Researcher: The target is the sulfur carrier subunit of molybdopterin synthase from Pseudomonadota, and the site spans several strands, nearby loops and a helix.

Target sequence: MIQILFFAGIRETLGTSREKLELPAGVATVAALRDHLVARGGAWAALGEHRNLRVAVNQAMVGLDSAVADGDEVAFFPPVTGG

Starting minibinder, 65 residues: SMSRRARRRDREYAEQIQGLFDRLRRAGGREARRIKREIRRVFREAKANMEEEDEEIAAEEAAQQ

Computed backbone of the complex, before any changes:
Amino acid sequence: MIQILFFAGIRETLGTSREKLELPAGVATVAALRDHLVARGGAWAALGEHRNLRVAVNQAMVGLDSAVADGDEVAFFPPVTGG
Amino acid sequence: SMSRRARRRDREYAEQIQGLFDRLRRAGGREARRIKREIRRVFREAKANMEEEDEEIAAEEAAQQ
Repeated sequence: MIQILFFAGIRETLGTSREKLELPAGVATVAALRDHLVARGGAWAALGEHRNLRVAVNQAMVGLDSAVADGDEVAFFPPVTGG
Repeated sequence: SMSRRARRRDREYAEQIQGLFDRLRRAGGREARRIKREIRRVFREAKANMEEEDEEIAAEEAAQQ
């Protein structure tokens, strides 16, 4: 199981702040996890609309190619705009 | 749905966390350790706020059934 946190505008768009998920087979990176969630359709498209999506794994800011494994915490933040 | 106050707090936590990550990139040694501890603290607070909001939403939805 992994735990996913959704912050700010992402949380507001999705209508949820947290989800526990069994990591699907073949999903081993942040990018693959994002794509899996986007494939759900509907409001989940929001995760794919940001080229500059900010992501943390186990409270460390990481890139989309970063590994995700069972027991991890993944947090999605919208891009910072301005100031 | 989230209240206006909860949305504001959530945005504030998100901005604070991202700002701390930006500072961490420039920090080393003891300062970096202090910033990492601060990140953990803010994540803990943000998650507590999420849990409280989730419980309120669930209770509200149950009352409407």

How do they meet?

Modeller: Two binder helices cover a hydrophobic patch that includes target L5, F7, A56, M61, A75 and F77. Around it lie the target's charged R11, E12, R18, R54 and E73. All structures and outcomes here are computed rather than measured, and may be mistaken.

Researcher: The first candidate has D10T and A14L. Binder D10 hydrogen-bonds to the backbone of target A8 and forms a salt bridge with target R11, while A14 touches target F7. What happens?

Modeller: It is inferior by the score, so the start remains the reference, the design we build on. L14 also reaches target F77 and V80, but T10 loses both polar links and binder I17 leaves the target's aromatic rings. Those losses probably outweigh the gain.

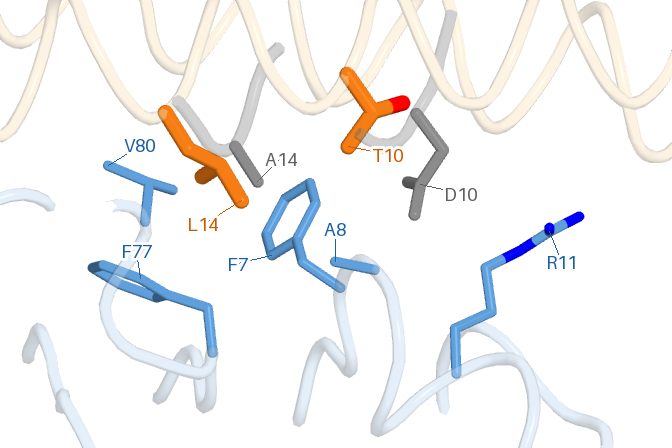
D10T and A14L near target F7, A8, R11 and F77, with old side chains gray, new ones orange and target residues blue. These views use one predicted model apiece and draw its polar contacts as dashes; the text counts only contacts that most of the models share.

Researcher: What about A14T, Q18L and K47R? A14 touches target F7; Q18 lies against target F77 and hydrogen-bonds to R54; K47 meets target L5 and pairs with E73.

Modeller: This candidate is superior by the score and becomes the reference. T14 touches target A8, and R47 keeps the lysine's partners. L18 stays against target R54 and F77 without the hydrogen bond. Leucine may suit that aromatic neighbour better, though no change is isolated.

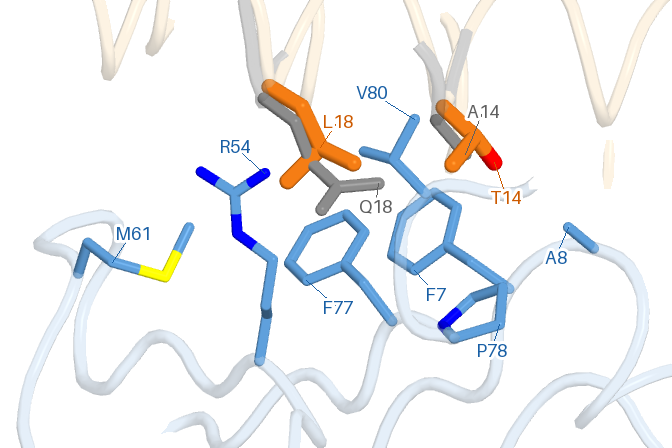
Q18L and A14T beside target F7, A8, R54 and F77.

Researcher: And Y13F with D54E? Y13 has no lasting target contact, while D54 hydrogen-bonds to target S17 and pairs with R18.

Modeller: By the score it is superior, and both changes carry forward. E54 keeps both links and also lies along target R18, while F13 stays clear of the target. Glutamate's extra reach is a plausible reason, though F13 could contribute.

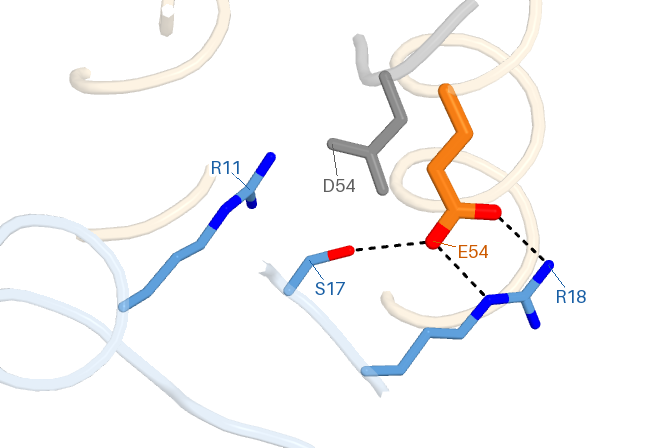
D54E near target R11, S17 and R18.

Researcher: Take E15D, K36R and E53V. Of these, only E53 engages the target, through a salt bridge to its R11.

Modeller: The result is inferior by the score. V53 only grazes target R11, and the other two remain out of contact, so the lost charge pair is the likely cost.

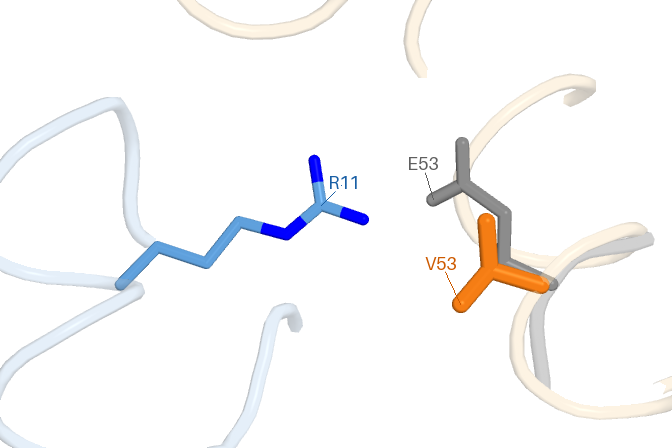
E53V beside target R11.

Researcher: Suppose only E15D and E53V are made, again replacing the glutamate paired with target R11.

Modeller: That is also inferior by the score, so the drop does not require K36R. D15 merely brushes target T81, and uncharged V53 cannot supply the salt bridge, which again seems the cause.

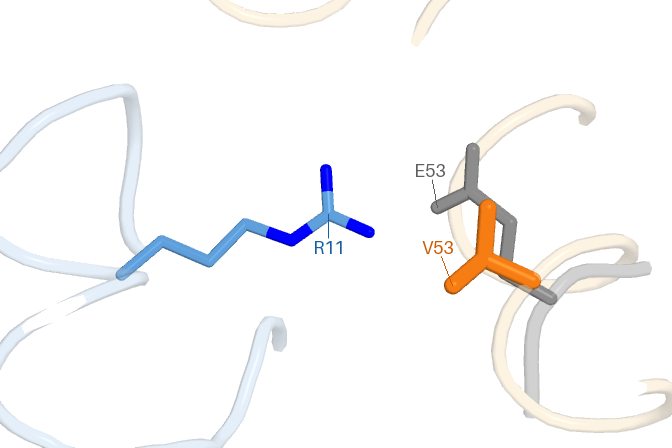
Binder change E53V with target R11.

Researcher: How about E15D, I35L and E52Q, where no original residue has a steady target partner?

Modeller: It is about level by the score, and the reference stays. D15 grazes target T81 and G83, and the others make no steady contact. Apparently E15D is tolerated, which points to E53V in the preceding pair.

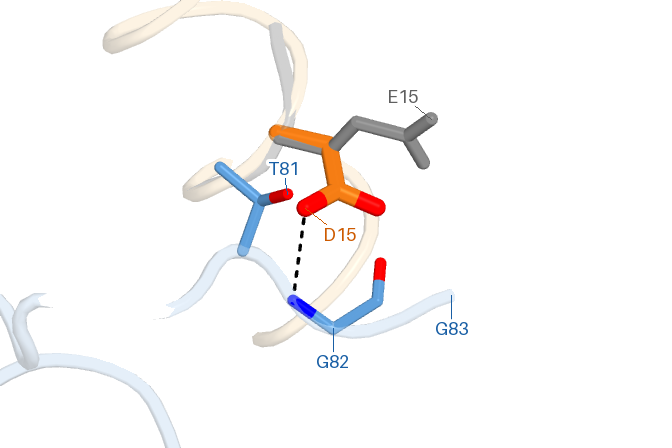
E15D near target T81, G82 and G83.

Researcher: Consider F21N, F43S and E51W. F21 rests on target A56, Q59, A60 and M61, F43 on target L5, Q59 and A75, and E51 skims target R18.

Modeller: By the score, this is far inferior. N21 retains only target M61, and S43 only target Q59, although W51 now leans on target R18. Small polar side chains probably leave the hydrophobic patch poorly covered.

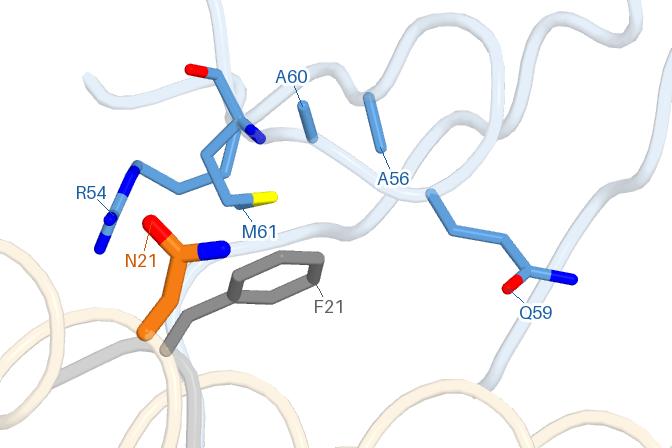
F21N among target A56, Q59, A60 and M61.

Researcher: What do L18H, F21P and E53Q do? L18 contacts target R54, F77 and V80, F21 covers the patch around target A60, and E53 pairs with target R11.

Modeller: They give a far inferior candidate by the score. H18 keeps just target V80, P21 just target M61, and Q53 hydrogen-bonds to target R11. Lost packing probably matters, and proline may also distort the helix.

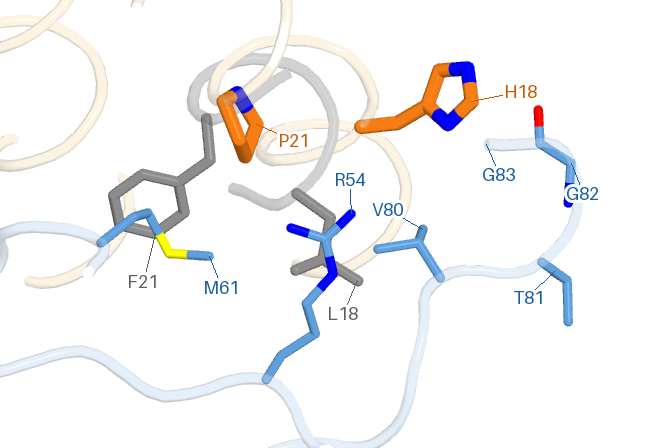
F21P and L18H near target R54, M61 and V80, with the old binder overlaid on the new pose.

Researcher: And R7Y, M50Y and E54W? R7 touches target E12, M50 spans target L5, F7, S17 and R18, and E54 links to those last two.

Modeller: The combination is far inferior by the score. Y7 adds a hydrogen bond to target E12, but Y50 trades its old partners for target R11, and W54 keeps only target S17. Bulky rings seem to fit poorly where methionine and glutamate lie.

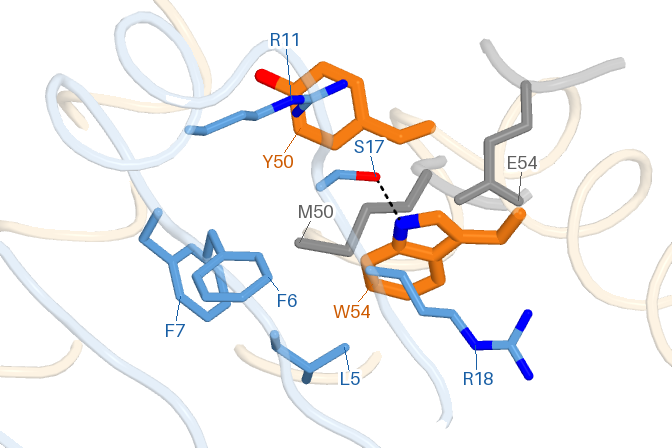
M50Y and E54W by target L5, F7, R11, S17 and R18.

Researcher: Take I39V, M50I and E51D. I39 and E51 lightly touch target Q59 and R18 respectively, while M50 spans target L5, F7, S17 and R18.

Modeller: This one is inferior by the score. V39 still grazes target Q59 and D51 gains a salt bridge to target R18, but I50 loses target L5 and F7. Branched isoleucine probably lacks methionine's reach.

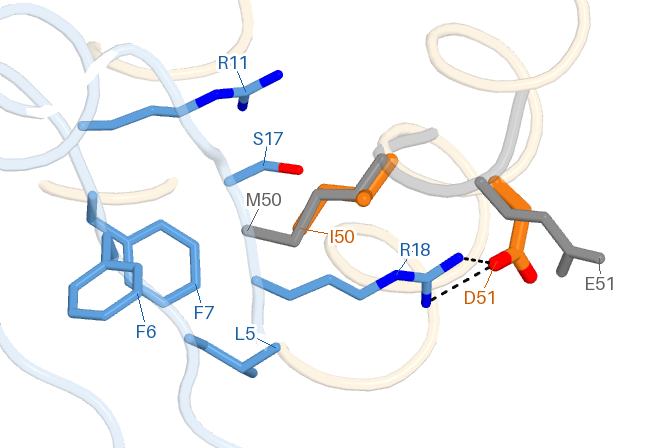
M50I and E51D near target L5, F7, S17 and R18.

Researcher: What of L18R, F21L and E54K? L18 and F21 cover the surface around target R54, F77 and M61, and E54 links to target S17 and R18.

Modeller: It is far inferior by the score, with no reliable placement from which to read contacts. New positive charges near target R54 and R18 may be repelled, and leucine offers less surface than phenylalanine.

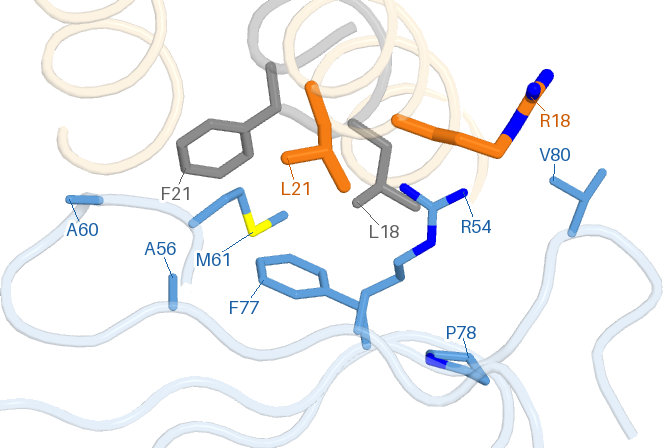
F21L and L18R with target R54, A56, M61 and F77.

Researcher: How do E15D, I35L and V42L fare? None of the replaced residues steadily contacts the target.

Modeller: The candidate is superior by the score, and all three enter the reference. The new residues also lack steady partners, so contacts do not explain it. The earlier level result with E15D and I35L hints at V42L, but that candidate also carries E52Q.

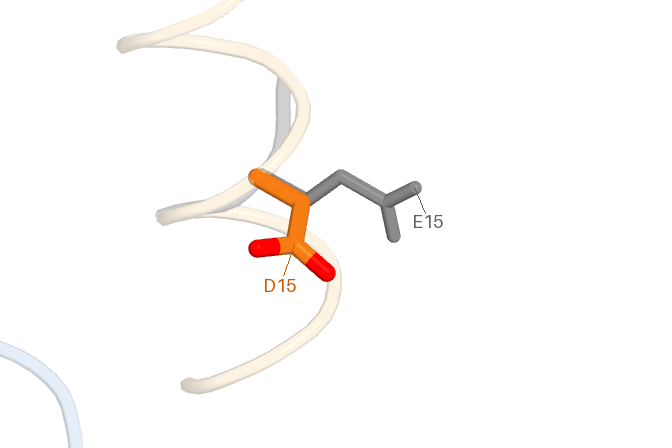
E15D, with no target residue near enough to draw.

Researcher: Consider T14A, F43M and E53V. T14 touches target F7 and A8, F43 meets target L5, Q59 and A75, and E53 pairs with target R11.

Modeller: By the score, it is far inferior. A14 loses target A8, M43 swaps target L5 and A75 for F7, and V53 loses contact. Any of these could contribute.

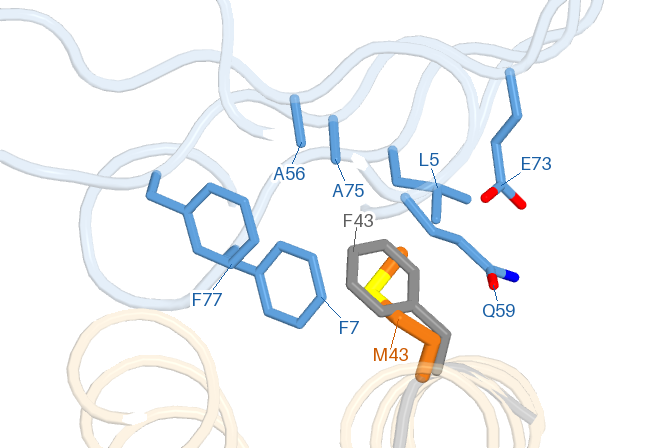
F43M among target L5, F7, Q59 and A75.

Researcher: And I17S, F43N and A46G? I17 sits against target F7 and F77, F43 against target L5, Q59 and A75, and A46 against target F7.

Modeller: That candidate is far inferior by the score, and its position on the target is uncertain. All three changes remove nonpolar surface, and glycine may loosen the helix.

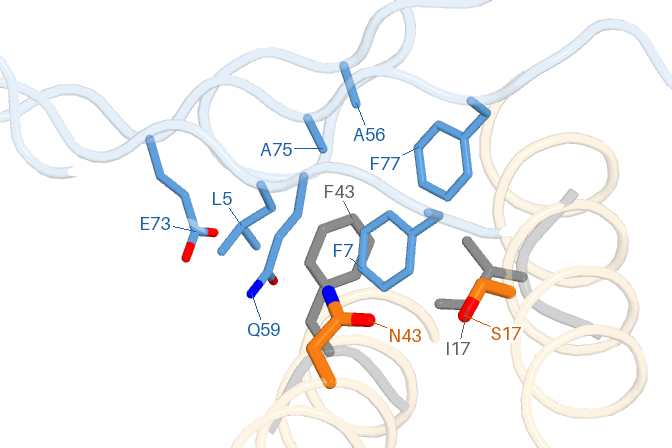
F43N and I17S near target L5, F7, A75 and F77.

Researcher: What about just T14A and E53V, replacing the threonine on target F7 and A8 and the glutamate paired with target R11?

Modeller: Even with binder F43 intact, the pair is far inferior by the score. A14 touches target F7 and F77 but not A8, and the salt bridge disappears. Binder R11 now sits near target R11, so repulsion may add to the cost.

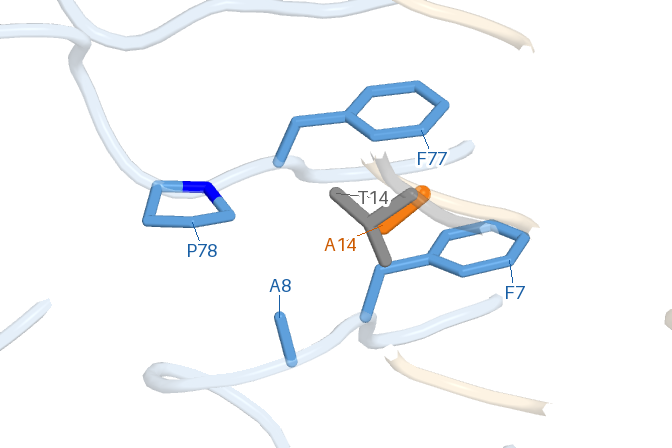
T14A beside target F7, A8 and F77.

Researcher: Take R11M, F43Q and E54N. Binder R11 touches target A8 and pairs with target E12, F43 covers target L5, Q59 and A75, and E54 links to target S17 and R18.

Modeller: The outcome is far inferior by the score, and no dependable bound arrangement emerges. Removing two charged partners and an aromatic ring plausibly explains it, though their shares are unknown.

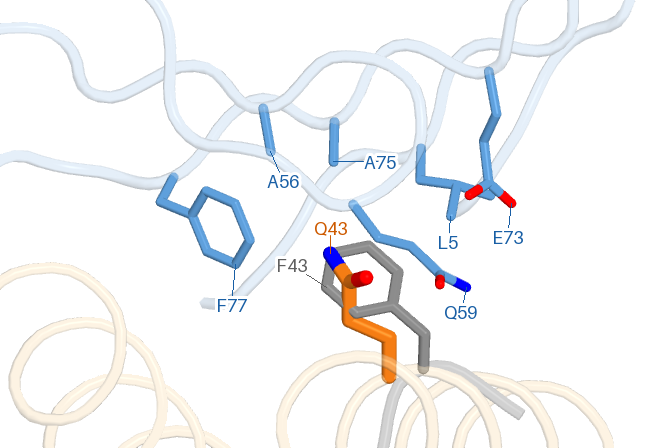
F43Q near target L5, Q59 and A75.

Researcher: Which design is best overall?

Modeller: The reference carrying Y13F, A14T, E15D, Q18L, I35L, V42L, K47R and D54E. It is far superior to the start by the score, with a confidently predicted interface.

Its sequence: SMSRRARRRDREFTDQILGLFDRLRRAGGREARRLKREIRRLFREARANMEEEEEEIAAEEAAQQ

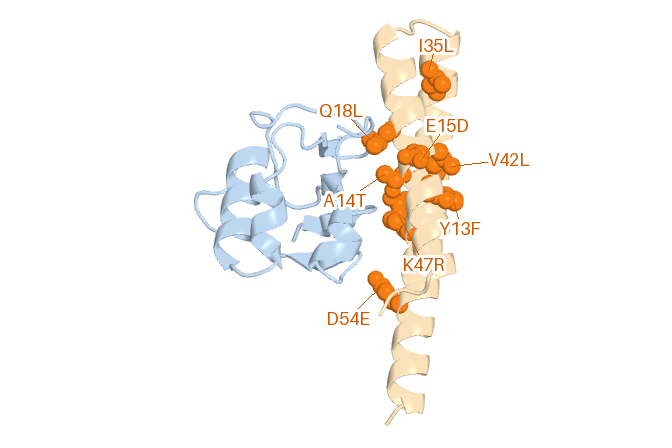
The final complex, with the target pale blue, the binder pale orange and side chains that differ from the start as orange spheres.

Researcher: What does this target want from a binder?

Modeller: The predictions favor a hydrophobic centre, although the evidence comes from grouped changes. That means binder F21 over target A56 and M61, F43 over target L5 and A75, I17 and L18 against target F77, and flexible M50 reaching target L5 and F7. Compact T14 and A46 also meet target F7.

At the rim they favor complementary charges: binder D10 and E53 for target R11, E54 for target R18, D22 for target R54, binder R7 and R11 for target E12, and R47 for target E73. They disfavor candidates that make the centre smaller or more polar, put proline or glycine in these helices, give binder position 50 a branched or aromatic side chain, or remove the acids paired with the target's arginines.